# Designing a nanobody against a bacterial GTPase

The target is a GTPase from Oxalobacteraceae, possibly a single domain of the protein. Its binding site centres on an alanine-rich helix, with a second helical stretch and nearby loops at the edges.

Target sequence: MTLTTLVSGARASTREAAIHAAIEADLAAQGSLQSTALILEGLSDGKFESTMPPGLDIKRIAPGCFCCIGNLTLRVTLNRILRKPPARLYISIADSTHLPQISAFLSSAPYDTLLELTPDLGCAA

Starting nanobody sequence: QVQLQESGGGLVQPGGSLRLSCAASGSTFRFYAGGWYRQAPGKQREPVAISIGEEVLFYAEPVKGRFTISRDNAQNKVYLQMNSLKPEDTAVYYCWLIDEDTYQPSWGQGTQVTVSS

Backbone model:
């Protein structure tokens, strides 16, 4: 089972700083970093990726693509990651109004037996 | 550029309490991802508490139930309330914040906490 956390908020920089702190908390709790994948909504400026520990599996989804019919982009990206399931998954989502639909999607087959959702992290102003 | 200043350290007897504070300037006050680390003499710096806003992600096992991280968004401050202090808590305590412009951690200069009879 892959432990999965949705991270939401309008500003990409705030969501990505939150993921950084969450990874530090994971490292602190476990003494070493377990296999971790990130699905990040937003274009890369290179800064976030360069500050992360090596070995993270980082995927970017273009802004707005989480709302596509049938969640196609998320499904393709998630299926690629789950070919070698990580212990931890963080999904960064710009529009928090999409959280119920994405949570329902991740709780549906086949992901309901592959993923364990944790409480969401909101980055409200 | 984020600049951090810690305060509230000092000498206290076992069982006592201290409240550390950390003031951040130059940062956007939309979100604080960070926490507190400590370094005892001759030891490596270790995490004490990590939070995102008011959501706590981590407390070190030796401090659970005794230490509380909190924040005051209006004053742009982060706190560490330390109760039931023990000699083992003696260390320099560092505030730590992730800069949202660079994604690099910023560290304060540290504040000494000494728990001794």
């Amino acid at each position: 089972m892959t432990l999965t956390t949705l991270v939401s908020g309008a500003r990409a920089s705030t969501r990505e700083a939150a993921i950084h702190a969450a990874i530090e908390a994971d490292l602190a709790a476990q003494g070493s970093l377990q296999s971790t994948a990130l699905i990040l909504e937003g274009l890369s400026d290179g800064k976030f990726e360069s500050t992360m520990p090596p070995g993270l599996d980082i995927k970017r989804i273009a802004p707005g693509c989480f709302c596509c019919i049938g969640n196609l982009t998320l499904r393709v990206t998630l299926n690629r990651i789950l070919r070698k399931p990580p212990a931890r998954l963080y999904i960064s989502i710009a529009d928090s109004t999409h959280l119920p639909q994405i949570s329902a999607f991740l709780s549906s087959a086949p992901y309901d037996t592959l993923l364990e959702l944790t409480p969401d992290l909101g980055c409200a102003a | 550029q984020v600049q951090l200043q810690e305060s509230g350290g000092g000498l206290v007897q076992p069982g006592g309490s201290l409240r550390l504070s950390c003031a951040a300037s130059g940062s956007t006050f939309r979100f604080y991802a960070g926490g507190w680390y400590r370094q005892a003499p001759g030891k490596q710096r270790e995490p004490v508490a990590i939070s995102i806003g008011e959501e706590v992600l981590f407390y070190a096992e030796p401090v659970k139930g005794r230490f509380t991280i909190s924040r005051d968004n209006a004053q742009n401050k982060v706190y560490l309330q330390m109760n039931s202090l023990k000699p083992e808590d003696t260390a320099v305590y560092y505030c730590w914040l992730i800069d949202e412009d660079t994604y690099q951690p910023s560290w304060g200069q540290g504040t000494q906490v000494t728990v001794s009879s």

Numbering runs sequentially along each chain and follows no antibody scheme. All replacements are in the binder. The complexes are modelled, so structures and binding outcomes alike are predictions rather than measurements.

## 1. Positions 55 and 98

The first candidate changes glutamate 55 to methionine and isoleucine 98 to asparagine. Glu55, in CDR2, grazes target Leu121, while Ile98, in CDR3, rests on target Ala17 and His20.

Grafting these replacements onto the starting design greatly loosens its predicted grip. No reliable arrangement emerges. A polar amide may suit the helix poorly, but the two effects cannot be separated.

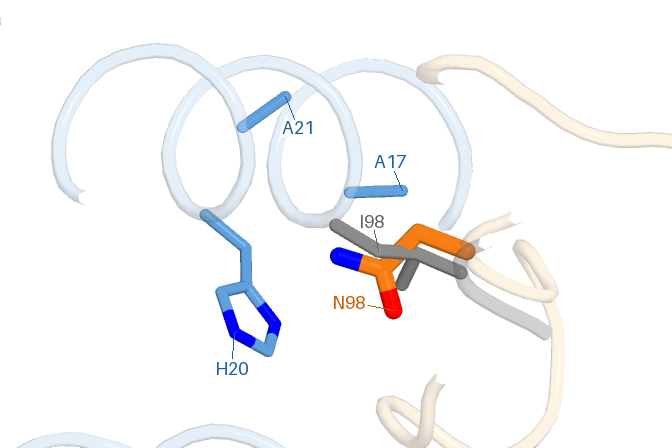
Isoleucine 98 (gray) to asparagine (orange), overlaid on the earlier pose, with target Ala17, His20 and Ala21 (blue). Dashes in these pictures mark polar contacts in a single prediction; the discussion ignores those that don't recur across predictions.

## 2. Positions 52 and 103

Next come isoleucine 52 to leucine and tyrosine 103 to arginine. In CDR2, Ile52 touches target Ala18 and Ala21. In CDR3, Tyr103 lies against target Ser13, Lys47, Phe48 and Thr51, hydrogen-bonding to Glu16 and His20.

This variant is expected to gain affinity, and both replacements are carried forward. Leu52 meets target Ala18 and Leu121, and Arg103 forms salt bridges with target Glu16 and Asp45. Charge pairing plausibly helps, though the leucine may contribute too.

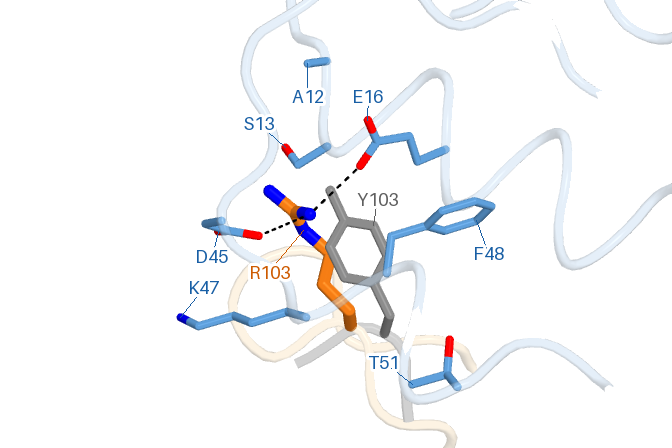
Tyrosine 103 to arginine, with target Glu16, Asp45, Lys47 and Phe48.

## 3. Positions 32 and 100

This candidate changes tyrosine 32 to valine and glutamate 100 to glycine. Tyr32, in CDR1, touches target Thr14 and Cys123 and hydrogen-bonds to the Gly122 backbone. Glu100, in CDR3, hydrogen-bonds to target Thr14.

The prediction flags this pair as roughly neutral for affinity, and it is not kept. Val32 contacts target Thr14, Ala17 and Ala18, while Gly100 makes backbone hydrogen bonds with target Ser13 and Thr14. These may offset the lost contacts.

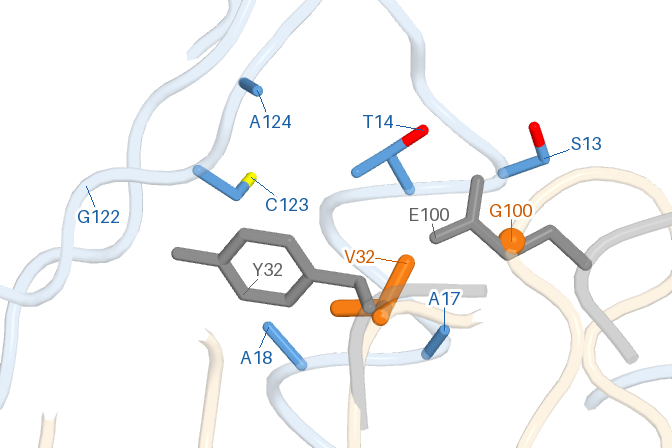
Tyrosine 32 to valine and glutamate 100 to glycine, with target Ser13, Thr14, Ala17 and Cys123.

## 4. Positions 100 and 103

Here the replacements are glutamate 100 to proline and arginine 103 to aspartate. Glu100 bonds to target Thr14, and Arg103 pairs with target Glu16 and Asp45.

The computed effect of this pair in the binder is much weaker binding, with no dependable pose. Aspartate would probably be repelled by the target's acidic residues, and proline may strain the loop.

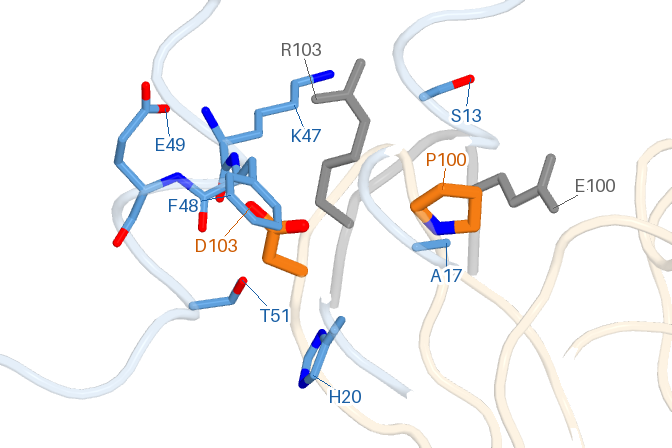
Arginine 103 to aspartate and glutamate 100 to proline, overlaid on the earlier pose, with target Ser13, Lys47 and Phe48.

## 5. Positions 33 and 57

Alanine 33 to tyrosine in CDR1 accompanies leucine 57 to valine in CDR2. Ala33 skims target Ala17 and Ala21, and Leu57 covers target Ala21, Ala22 and Ala25.

As modelled, the pair leaves the nanobody binding far less tightly, and its placement is uncertain. Tyrosine may crowd the helix, while the shorter valine may fail to reach it.

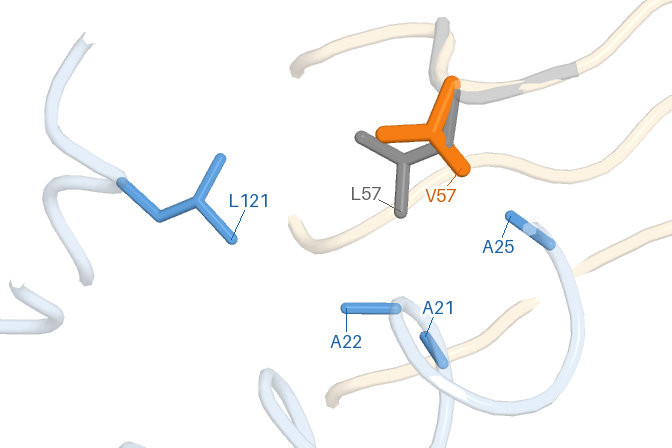
Leucine 57 to valine, overlaid on the earlier pose, with target Ala21, Ala22 and Ala25.

## 6. Positions 98 and 103

This candidate combines isoleucine 98 to valine with arginine 103 to asparagine. Ile98 sits on target Ala17 and His20, and Arg103 bridges to target Glu16 and Asp45.

Grafting these onto the best design so far sharply loosens its predicted grip. The complex is too uncertain to assign contacts. Both side chains shorten and a positive charge disappears, and either change could matter.

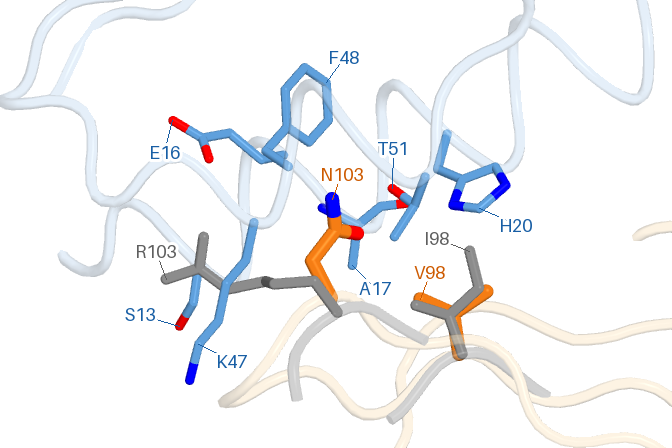
Arginine 103 to asparagine and isoleucine 98 to valine, with target Glu16, Ala17, His20 and Phe48.

## 7. Positions 96 and 100

Both replacements lie in CDR3: tryptophan 96 to histidine and glutamate 100 to threonine. Trp96 leans on target Glu24, and Glu100 bonds to target Thr14.

The variant is predicted to gain affinity and becomes the best design so far. His96 hydrogen-bonds to target Glu24. Thr100 touches target Thr14 and Ala17 and makes a backbone hydrogen bond to Ser13. Elsewhere, binder Asp101 forms a salt bridge with target Arg11, and binder Phe31 takes over from Tyr32 against target Cys123. A polar partner may suit the Glu24 carboxylate, although neither replacement is tested alone.

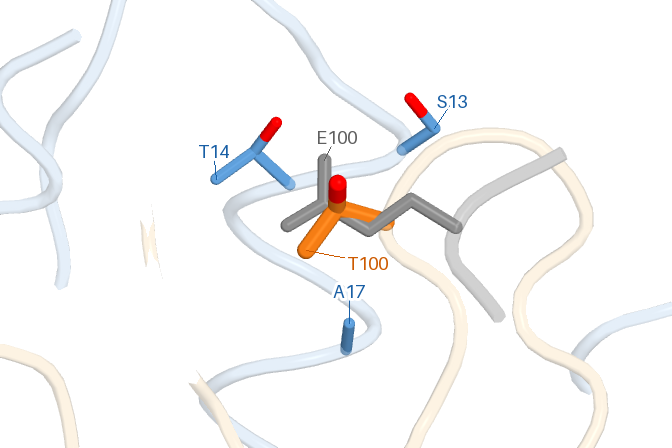
Glutamate 100 to threonine, with target Ser13, Thr14 and Ala17.

## 8. Positions 98 and 103

Now consider isoleucine 98 to leucine with arginine 103 to phenylalanine. Ile98 contacts target Ala17, His20 and Ala21, while Arg103 pairs with target Glu16 and Asp45.

The prediction flags a large affinity loss. Leu98 retains target Ala17 and His20, and Phe103 spreads over a surface including target Lys47, Phe48 and Thr51. That packing apparently cannot make up for the missing salt bridges, including the one from binder Asp101 to target Arg11.

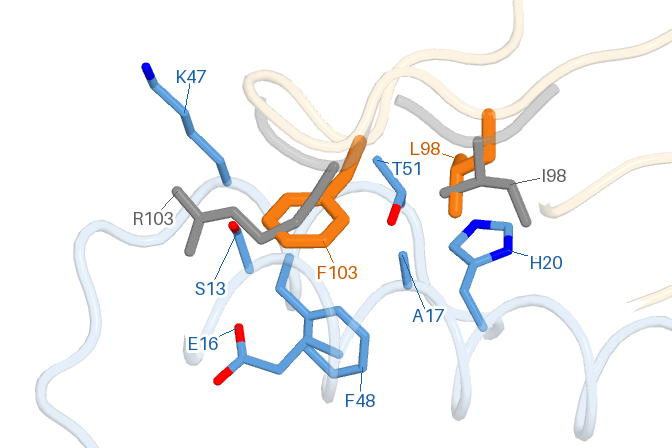
Arginine 103 to phenylalanine and isoleucine 98 to leucine, with target Glu16, Ala17, His20 and Phe48.

## 9. Positions 100 and 103

Threonine 100 to aspartate joins arginine 103 to phenylalanine. Thr100 engages target Ser13, Thr14 and Ala17, and Arg103 reaches target Glu16 and Asp45.

In the modelled binder, this pair weakens binding greatly and yields no trustworthy pose. Phenylalanine again removes the positive charge, and aspartate adds a negative one near target Glu16, which may compound the loss.

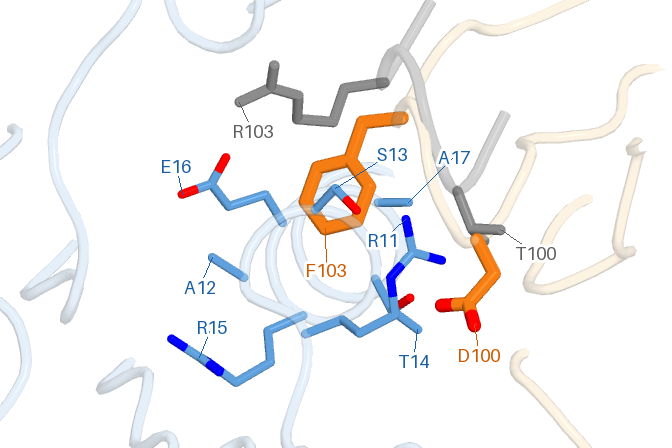
Arginine 103 to phenylalanine and threonine 100 to aspartate, overlaid on the earlier pose, with target Ser13, Thr14 and Glu16.

## 10. Positions 101 and 103

This candidate changes aspartate 101 to glycine and arginine 103 to tyrosine. Both CDR3 residues make salt bridges, Asp101 with target Arg11 and Arg103 with target Glu16 and Asp45.

The pair is expected to leave the nanobody binding less tightly. Gly101 makes backbone hydrogen bonds to target Arg11 and Ser13, and Tyr103 packs broadly and hydrogen-bonds to target His20. These neutral contacts seem to compensate only partly for the charged ones.

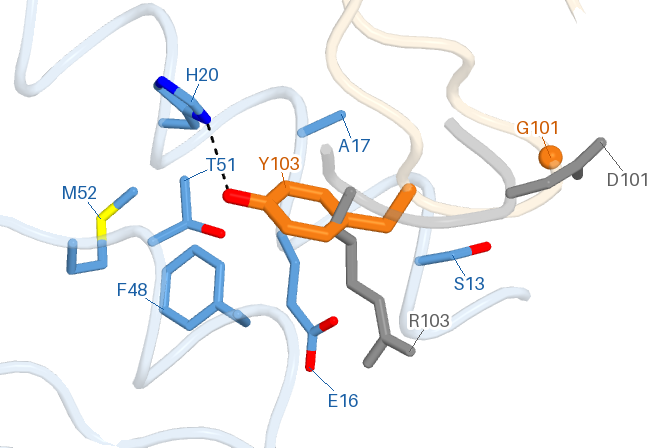
Arginine 103 to tyrosine and aspartate 101 to glycine, with target Ser13, Glu16, His20 and Phe48.

## 11. Positions 58 and 96

The replacements are phenylalanine 58 to lysine and histidine 96 to tryptophan. Phe58, in CDR2, covers target Ala25, Ala28 and Ala29, and His96 bonds to target Glu24.

Grafting both onto the best design so far loosens its computed grip severely, leaving no convincing arrangement. Earlier designs accommodate Trp96, so suspicion falls on placing a charged lysine over nonpolar alanines.

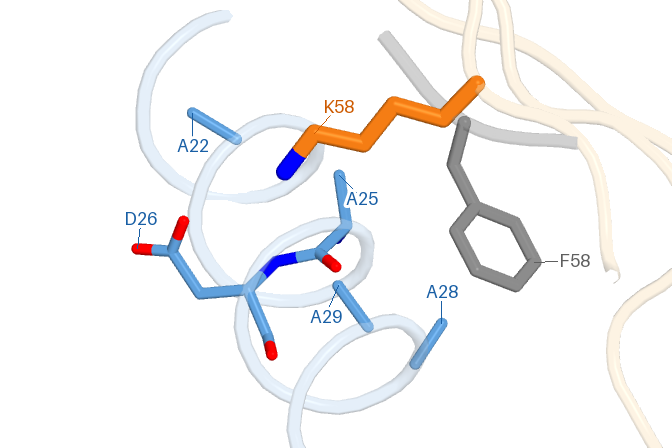
Phenylalanine 58 to lysine, overlaid on the earlier pose, with target Ala25, Ala28 and Ala29.

## 12. Positions 31 and 96

Phenylalanine 31 to isoleucine accompanies histidine 96 to tryptophan. Phe31, in CDR1, touches target Thr14 and Cys123, while His96 bonds to target Glu24.

This variant is predicted to lose much affinity. Ile31 finds no lasting contact, Trp96 meets target Glu24 without a hydrogen bond, and binder Asp101 loses target Arg11. The cost may be spread across both loops.

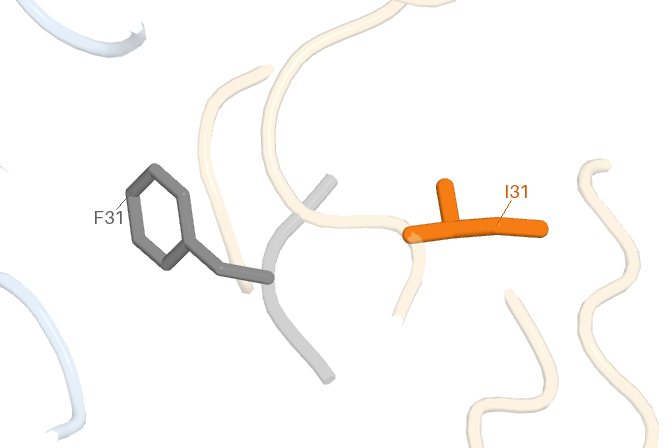
Phenylalanine 31 to isoleucine, with the old binder overlaid on the new pose and no target residue near enough to draw.

## 13. Positions 34 and 104

Next are glycine 34 to aspartate in CDR1 and glutamine 104 to leucine in CDR3. Gly34 brushes target Ala21, and Gln104 lightly meets target Lys47, Ser50 and Thr51.

The prediction flags a steep drop in affinity. Leu104 rests on target Thr51, Asp34 has no stable target partner, and binder Phe31 and His96 lose their packing and hydrogen bond respectively. Introducing a charged side chain where glycine had none may disturb its neighbours.

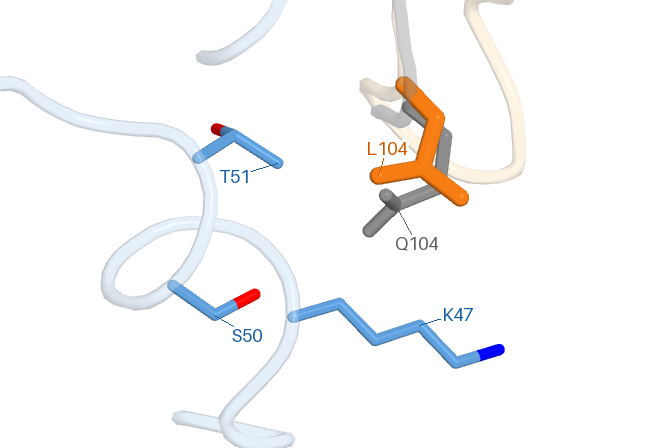
Glutamine 104 to leucine, with target Lys47, Ser50 and Thr51.

## 14. Positions 52 and 55

This candidate changes leucine 52 to phenylalanine and glutamate 55 to proline. Leu52 lies against target Ala18 and Leu121, and Glu55 only just reaches the latter.

The computed effect is much weaker binding. Neither new residue holds a contact, the binder shifts, and its framework Tyr37 loses a hydrogen bond to target Glu24. The larger ring or the rigid proline may distort CDR2.

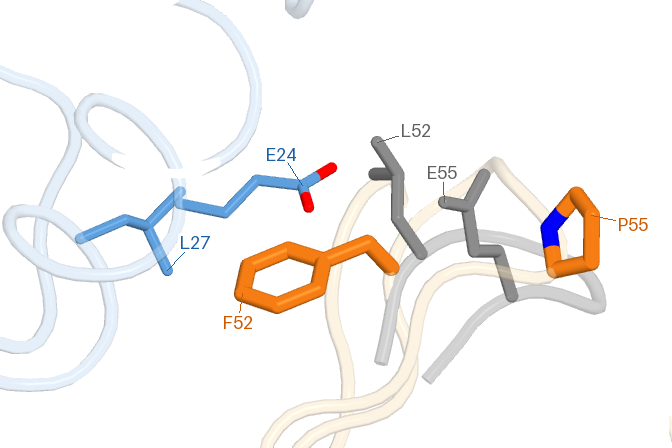
Leucine 52 to phenylalanine and glutamate 55 to proline, with the old binder overlaid on the new pose beside target Glu24 and Leu27.

## 15. Positions 31 and 50

Phenylalanine 31 to leucine comes with isoleucine 50 to leucine. Phe31 touches target Thr14 and Cys123, and Ile50, in CDR2, touches target Glu24 and Ala25.

As modelled, these leave the nanobody binding less tightly. Both leucines keep the same partners, so their contacts do not explain the result. Loss of the salt bridge from binder Asp101 to target Arg11 may contribute.

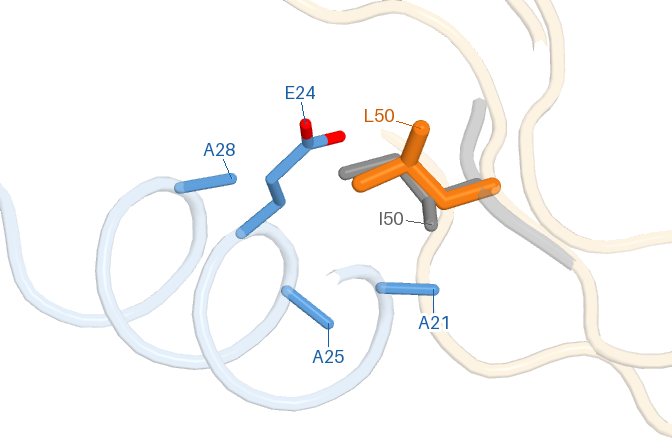
Isoleucine 50 to leucine, with target Ala21, Glu24, Ala25 and Ala28.

## 16. Positions 52 and 57

Here the replacements are leucine 52 to tyrosine and leucine 57 to isoleucine. Leu52 contacts target Ala18 and Leu121, and Leu57 contacts target Ala22 and Ala25.

Grafting them onto the best design so far greatly loosens its predicted grip, with no credible pose. An aromatic ring at 52 may be too bulky, and branching near the backbone at 57 may fit poorly, echoing the earlier valine.

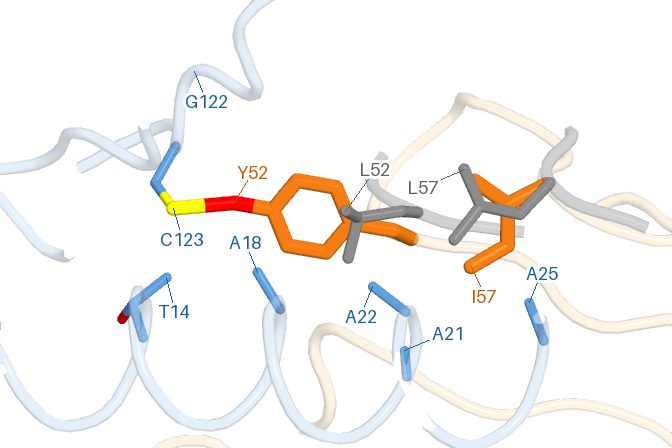
Leucine 52 to tyrosine and leucine 57 to isoleucine, with target Ala18, Ala21, Ala22 and Ala25.

## What this target wants from a binder

The best design overall is candidate 7, which carries Leu52, His96, Thr100 and Arg103 and is predicted to bind far better than the start.

Final sequence: QVQLQESGGGLVQPGGSLRLSCAASGSTFRFYAGGWYRQAPGKQREPVAISLGEEVLFYAEPVKGRFTISRDNAQNKVYLQMNSLKPEDTAVYYCHLIDTDTRQPSWGQGTQVTVSS

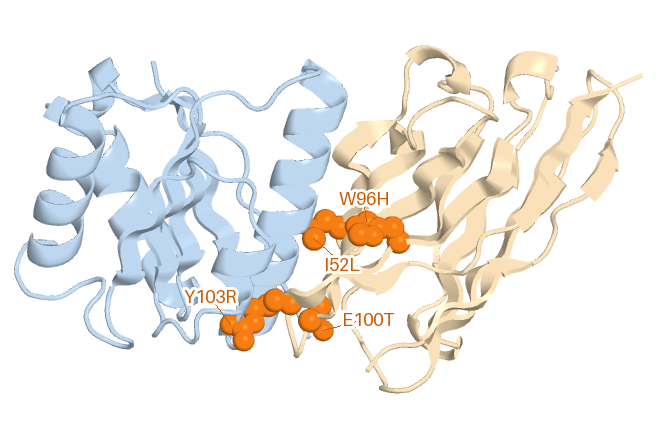
The final complex, with the target pale blue, the binder pale orange and side chains that differ from the start as orange spheres.

Along the target's alanine-rich helix, the predictions favor closely fitted nonpolar binder residues: small Ala33, aliphatic Ile50, Leu52, Leu57 and Ile98, and aromatic Phe58. Binder Phe31 extends this surface to target Thr14 and Cys123.

Around that core they favor matched polar partners. Binder Arg103 pairs with target Glu16 and Asp45, binder Asp101 with target Arg11, and binder His96 and Tyr37 with target Glu24. Position 100 appears more tolerant, with threonine in the best combination.

The predictions disfavor candidates that remove the positive charge at 103, add bulky rings at 33 or 52, introduce charge at 34 or 58, or put proline at 55 or 100. Even conservative swaps at 50, 57 and 98 appear only in candidates predicted to bind less well. Because every candidate carries two replacements, these preferences are firmer for combinations than for single residues.